# Reading a minibinder's interface with ribonuclease H

The target is bacterial ribonuclease H: MTHIRAIYTDGACEGNPGPGGWGVVIYFTDGSVHELGGHHPATTNNRMELQAAIEALKAWRQLAPGSAIALYTDSEYVLRGITEWIHHWKRRGWKTAAKKPVLNQDLWQELDALNDPLVQWHHVRGHRGDVGNERCDLIARRLSRGQPIALRTLPPPLG

The starting binder is: MNPLLELLSNPKANQELIEALRTLPEGEIERYIFEFSREKAAQVLQVVMEFASRRELAEIVEIFERRARERSASEQVRYVAEGLSRHYASL

Predicted starting complex, target first:
Amino acid sequence: MTHIRAIYTDGACEGNPGPGGWGVVIYFTDGSVHELGGHHPATTNNRMELQAAIEALKAWRQLAPGSAIALYTDSEYVLRGITEWIHHWKRRGWKTAAKKPVLNQDLWQELDALNDPLVQWHHVRGHRGDVGNERCDLIARRLSRGQPIALRTLPPPLG
Amino acid sequence: MNPLLELLSNPKANQELIEALRTLPEGEIERYIFEFSREKAAQVLQVVMEFASRRELAEIVEIFERRARERSASEQVRYVAEGLSRHYASL
Repeated sequence: MTHIRAIYTDGACEGNPGPGGWGVVIYFTDGSVHELGGHHPATTNNRMELQAAIEALKAWRQLAPGSAIALYTDSEYVLRGITEWIHHWKRRGWKTAAKKPVLNQDLWQELDALNDPLVQWHHVRGHRGDVGNERCDLIARRLSRGQPIALRTLPPPLG
Repeated sequence: MNPLLELLSNPKANQELIEALRTLPEGEIERYIFEFSREKAAQVLQVVMEFASRRELAEIVEIFERRARERSASEQVRYVAEGLSRHYASL
């Protein structure tokens, strides 16, 4: 039976702010791979990291709802935000402890709505030879530069 | 008065906070950060992660890592140092 083995996410931005890209790589237990990516003409690195995580969870909910998954990011911002900071933000009406609006609140709210106890958030160190992280980084950086990249996709269902 | 808190509380002072973290004397950063709750220390992380240039981030990481190696370093300084070090390592 084929299941999702791991999901990797990454964001990139040329300048900060500047043109950005995001990438998602989904590995299945049978060795098949499904990849996603996108471009934004004017954004930030943290927004692209958040966007990658959002798109990963959207894909998970479509492809394997109800299954536990390991989701990998090299973004300390995303990891600390979704596992620690978001609880405080929600309690305080989306204000920081110093009573400022939460940065990137729009994307944080979207990510929170997609999150689930079945999602296991993991940190991967960037630039350490992890194949999934390196592939996501390549997708995100190519798309941030407006450069083409062929994405691996699952075959459509017969029908 | 805690000048880092004043900067943290001002919605238009993000770059000024980054500059203060790069330029305040040795020990004053520790003293001011020690007064912060965990949530305010987290807010310092959030501002640096969002607004610091790569060069500014490298300098702040070095400062916080150096402070965090001292036996007397506060939990707040260690929290910020760990977060910034991991963030920087992933860039």

All structures and binding outcomes here are computed predictions, untested by experiment.

## The binder's helices 4 and 6

What does E39F, in helix 4, do to the starting binder? The modelled interaction gets much weaker. E39 hydrogen-bonds to and rests against the target's H88, and forms salt bridges with its R91 and R92. With phenylalanine, no reliable binding arrangement is predicted, probably because an uncharged ring cannot replace those polar links. The starting sequence remains the working design.

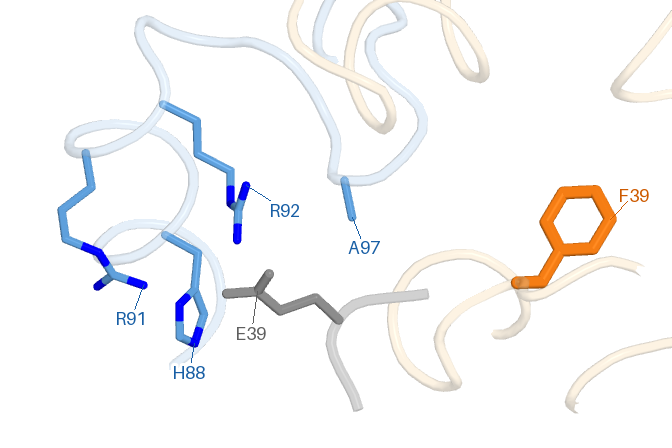
E39F beside target H88, R91 and R92, with the old side chain in gray, the new one in orange and target residues in blue. Here and below, any dashes link polar atoms that lie close in one sampled model; the text counts only contacts that most of the models share.

How does H87Y, in helix 6, compare? It weakens the modelled interaction. H87 only grazes the target's N46 and E76, yet the tyrosine variant cannot be placed with confidence. The larger ring may be hard to accommodate, though such light contacts do not settle the cause. H87 stays.

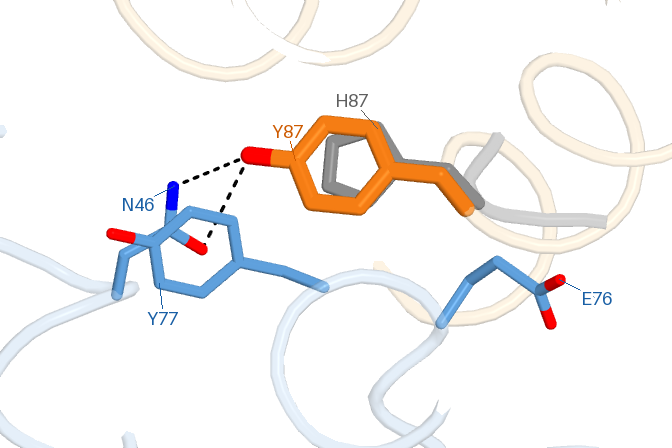
H87Y with target N46, E76 and Y77.

What happens when helix 6 takes G83A/H87S? The predicted interaction becomes far weaker. The binder's G83 lies just within reach of target E76 and R80, while H87 brushes N46 and E76. The variant has no dependable docking position. Alanine's added methyl group might crowd the target, or serine might leave a gap, but the two effects cannot be separated. Neither substitution is kept.

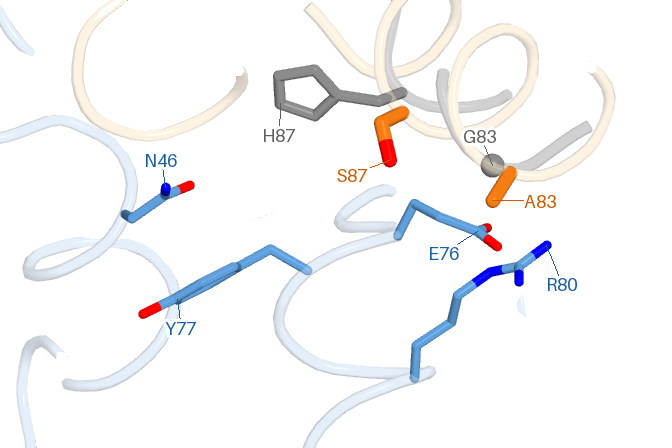
G83A/H87S near target N46, E76, Y77 and R80.

Where does E50H, in helix 4, lead? To a much weaker modelled interaction. E50 hydrogen-bonds to the target's N46 and N104 and lies against its L103, whereas histidine leaves the binder's placement uncertain. A carboxylate can accept hydrogen bonds from both asparagines, an arrangement that a histidine ring probably cannot reproduce. The working design keeps E50.

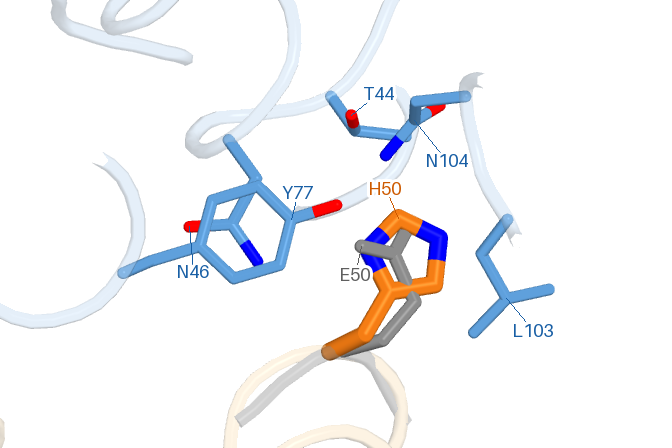
E50H among target T44, N46, Y77, L103 and N104.

What is the effect of Y79W/S90R, both in helix 6? The modelled interaction weakens sharply. Y79 hydrogen-bonds to target E84 and W85, and S90 sits against target D74, bonding to its backbone. No convincing complex emerges for the variant. Tryptophan lacks tyrosine's hydroxyl and arginine is much longer than serine, so either could be responsible. Both are dropped.

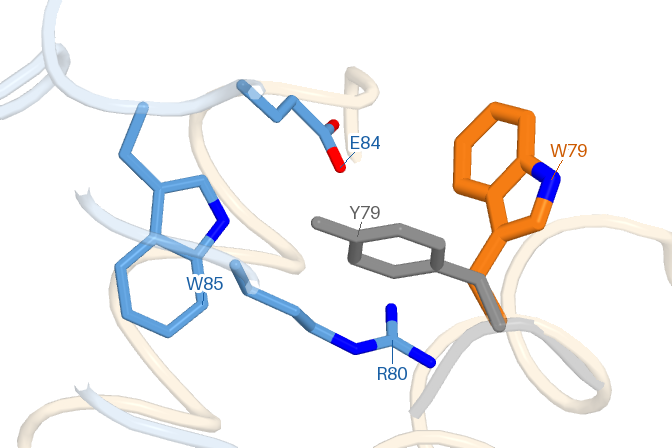
The Y79W substitution with target R80, E84 and W85.

## Around the target's A97 and R80

How does the binder fare with K40L, in helix 4? The modelled interaction gets much stronger. K40 hardly reaches the target's A97, but leucine nestles against both A97 and A98. These loop alanines offer small nonpolar surfaces, which likely suit a branched hydrocarbon better than a flexible, charged lysine. K40L enters the working design.

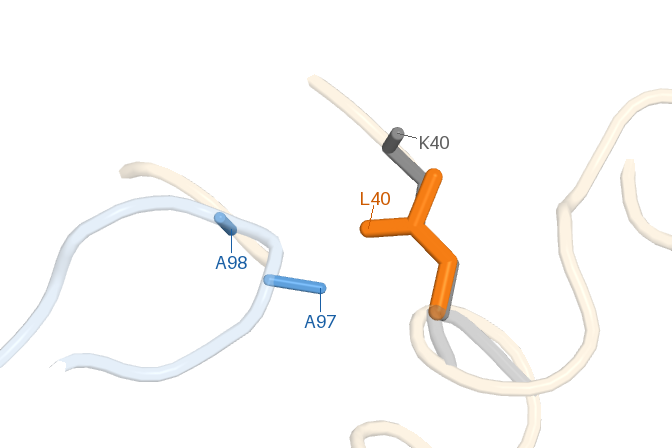
K40L beside target A97 and A98.

With L40 in place, what does Y79A do in helix 6? It makes the predicted interaction far weaker. Alanine removes both the ring that leans on target E84 and the hydroxyl available to bond with E84 and W85, and the binder no longer docks reliably. This single substitution suggests that tyrosine is an anchor here, and Y79 is retained.

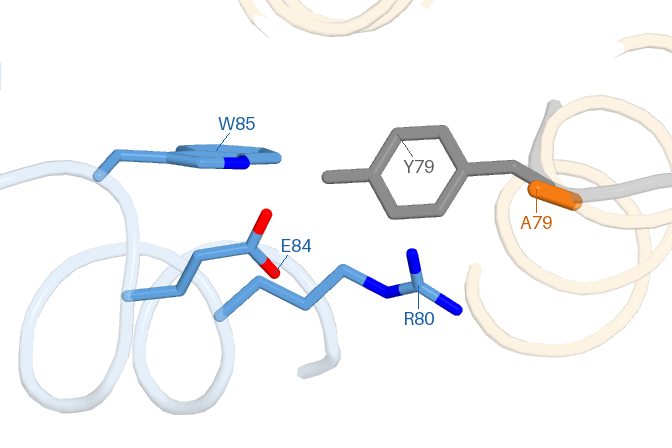
Y79A with target R80, E84 and W85.

What follows from reversing a charge in helix 6 with E82K? The modelled interaction gets weaker. Both glutamate and lysine make only glancing contact with target R80, and the binder's Y79 gains a backbone hydrogen bond to that arginine. The contacts therefore do not explain the loss, although repulsion between lysine and arginine is plausible. E82 stays.

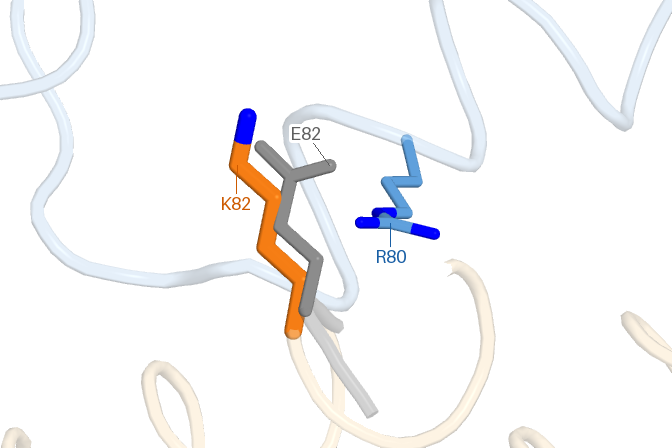
E82K next to target R80.

## The target's K100 loop and interface helices

How does N14D/R78K, spanning helices 2 and 6, turn out? The modelled interaction becomes far stronger. N14 merely brushes target K100 in the working design, whereas aspartate forms a salt bridge with it. Neither arginine nor lysine at binder position 78 holds a steady contact with the target. The new charge pair is a plausible explanation, but neither substitution is tested alone. Both are carried forward alongside K40L.

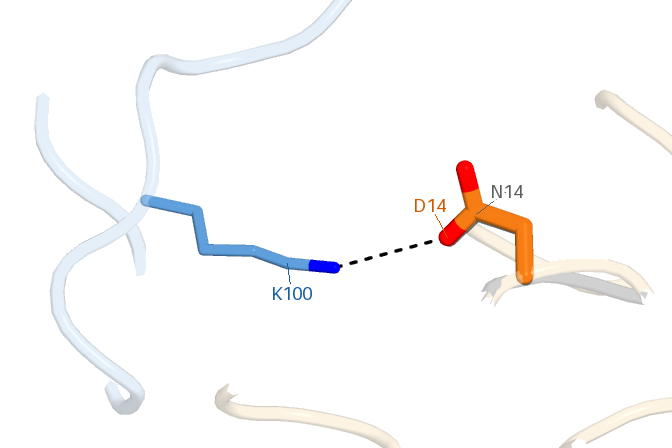
The N14D substitution beside target K100.

What does G83D do in helix 6? It greatly weakens the predicted interaction. Glycine makes only faint contact with target E76 and R80, and aspartate leaves no trustworthy bound arrangement. An acid might attract R80, but it also needs room and could repel E76. Together with the alanine-containing variant, this suggests that there is little space for a side chain. G83 remains.

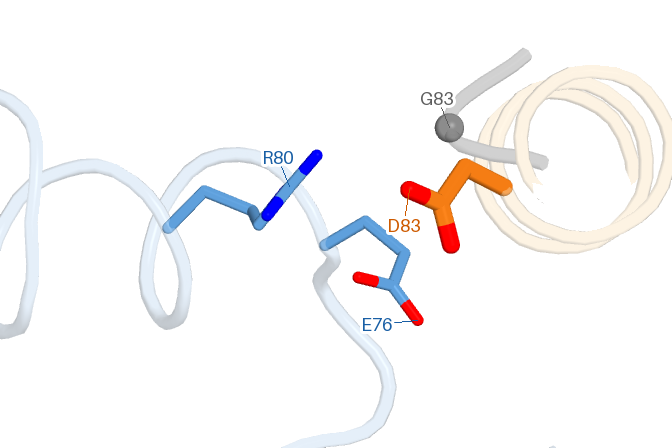
G83D with target E76 and R80.

What comes of P11A/Y79Q, in a loop and helix 6? A much weaker modelled interaction. Binder position 11 only skims target K100 either way. Y79 lies against target R80 and E84 and hydrogen-bonds to E84 and W85, while glutamine offers just a hydrogen bond to R80.

Elsewhere, binder D14 and R38 lose their salt bridges to target K100 and E84, and binder E39 stops resting against H88. New contacts from binder L5 to target A98, and from binder Q43 to the backbone of A97, apparently do not compensate. Losing tyrosine is the likelier cause given Y79A, though P11A may contribute. Neither is kept.

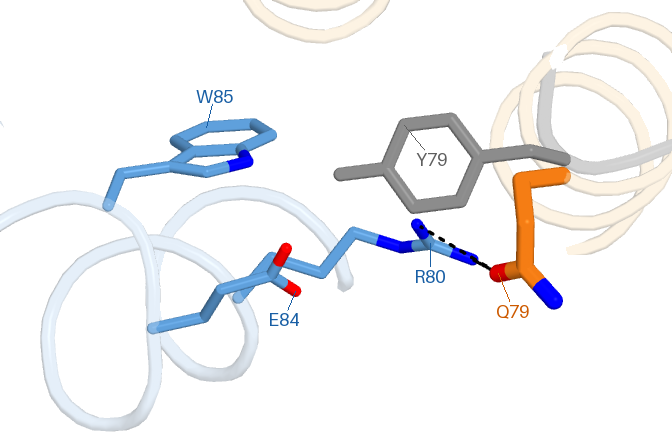
The Y79Q substitution near target R80, E84 and W85.

How does the working design respond to N10E/E50D, in a loop and helix 4? Its modelled interaction gets far weaker. N10 makes a backbone hydrogen bond to target K100, and E50 links target N46 and N104 while touching L103. The variant's position on the target is uncertain. Aspartate keeps the charge but may be too short to reach both asparagines, although N10E could also be at fault. The pair is set aside.

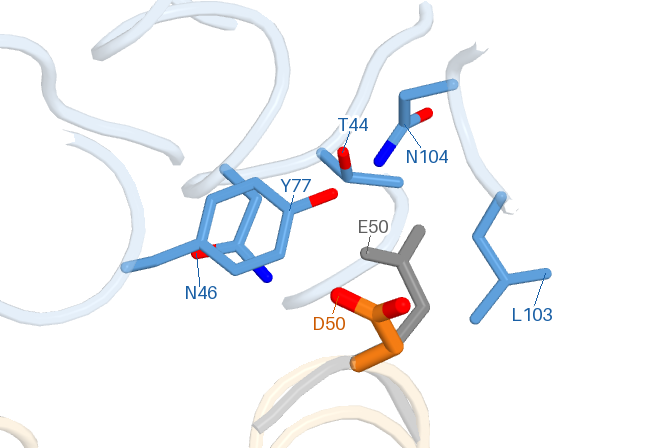
The E50D substitution among target T44, N46, Y77, L103 and N104.

## The binder's N- and C-terminal regions

What does L8W change in helix 1? The predicted interaction weakens greatly. L8 makes a backbone hydrogen bond to target K100, whereas tryptophan only grazes A98 and K100. Because the bond involves the main chain, the side chain probably acts indirectly, with the bulky ring shifting this stretch of the binder. L8 is kept.

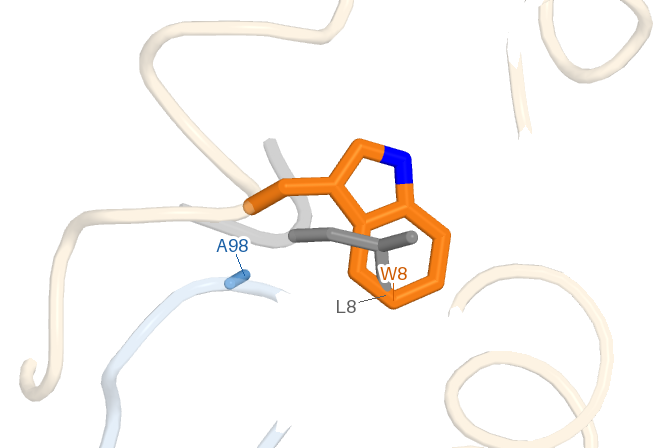
L8W beside target A98.

What about L91K, at the binder's C-terminus? The modelled interaction stays about the same. L91's backbone hydrogen bond to target H127 gives way to salt bridges from lysine to the target's acidic D10 and D74. Binder Q43 gains a hydrogen bond to the backbone of target A97, but target R80 loses its packing with binder L45 and the salt bridge that binder E82 now makes in the working design. Gains and losses seem to cancel, and L91 stays.

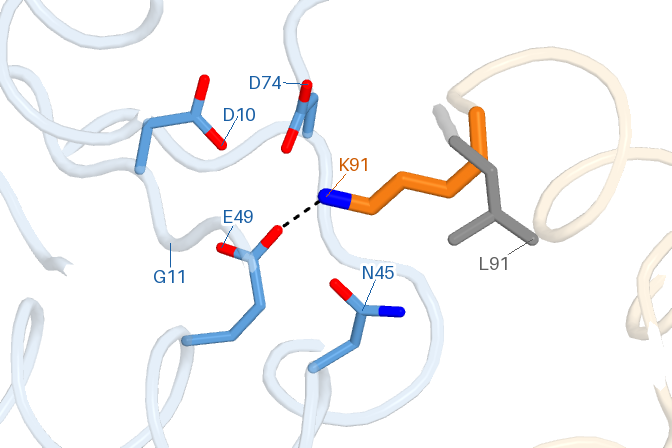
L91K with target D10, G11, N45, E49 and D74.

Back in helix 1, how does L8Q compare with the working design? The modelled interaction is much weaker. The backbone hydrogen bond to target K100 disappears, leaving glutamine in light contact with A98 and K100, while binder Y79 gains a backbone bond to target R80. Since both a large aromatic residue and a polar one lose the K100 bond, leucine's nonpolar shape may help position the backbone. The substitution is not adopted.

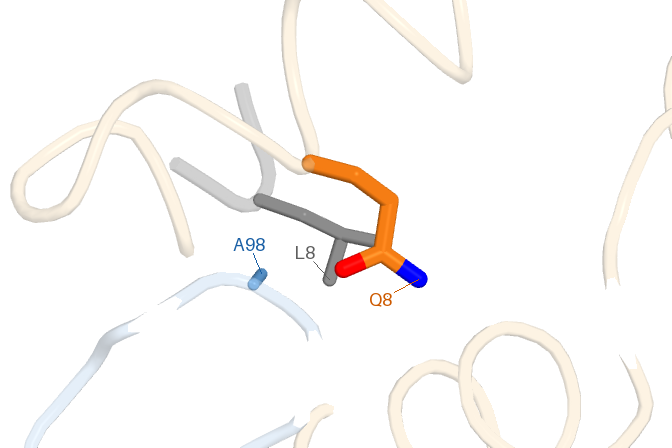
L8Q beside target A98.

## What ribonuclease H asks of a binder

The best design overall carries N14D/K40L/R78K, and its modelled interaction is far stronger than the starting binder's.

Its sequence is: MNPLLELLSNPKADQELIEALRTLPEGEIERYIFEFSRELAAQVLQVVMEFASRRELAEIVEIFERRARERSASEQVKYVAEGLSRHYASL

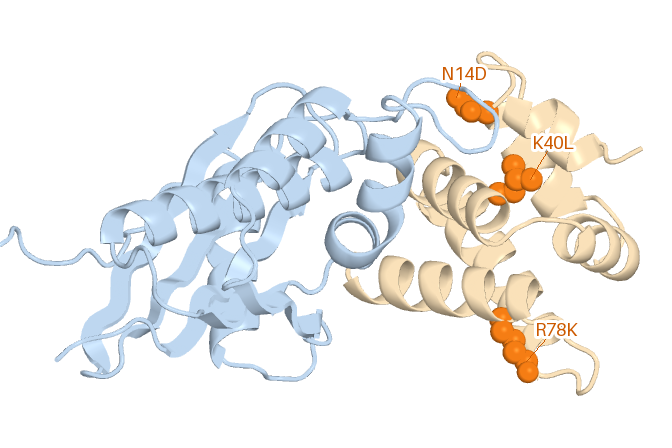
The whole final complex, with the target in pale blue, the binder in pale orange and the N14D/K40L/R78K side chains as orange spheres.

The predictions favor an interface carried by binder helices 4 and 6. They prefer glutamate at 39 for target H88, glutamate at 50 for target N46 and N104, and tyrosine at 79 for target R80, E84 and W85. Binder A42, L45, Q46 and M49 also gather around target W85, while binder R38 and R86 pair with target E84 and E76, though no variant tests these positions.

Along the target's A97 to K100 loop, the predictions favor leucine at binder position 40 against the alanines and leucine at 8 near K100. Aspartate at 14 also appears to suit K100, with the caveat that it arrives together with R78K.

They disfavor replacing E39, E50 or Y79, putting tryptophan or glutamine at 8, lysine at 82 or tyrosine at 87, and probably adding any side chain at 83. Extra salt bridges, such as those from lysine at 91, need not improve predicted binding when other contacts are lost.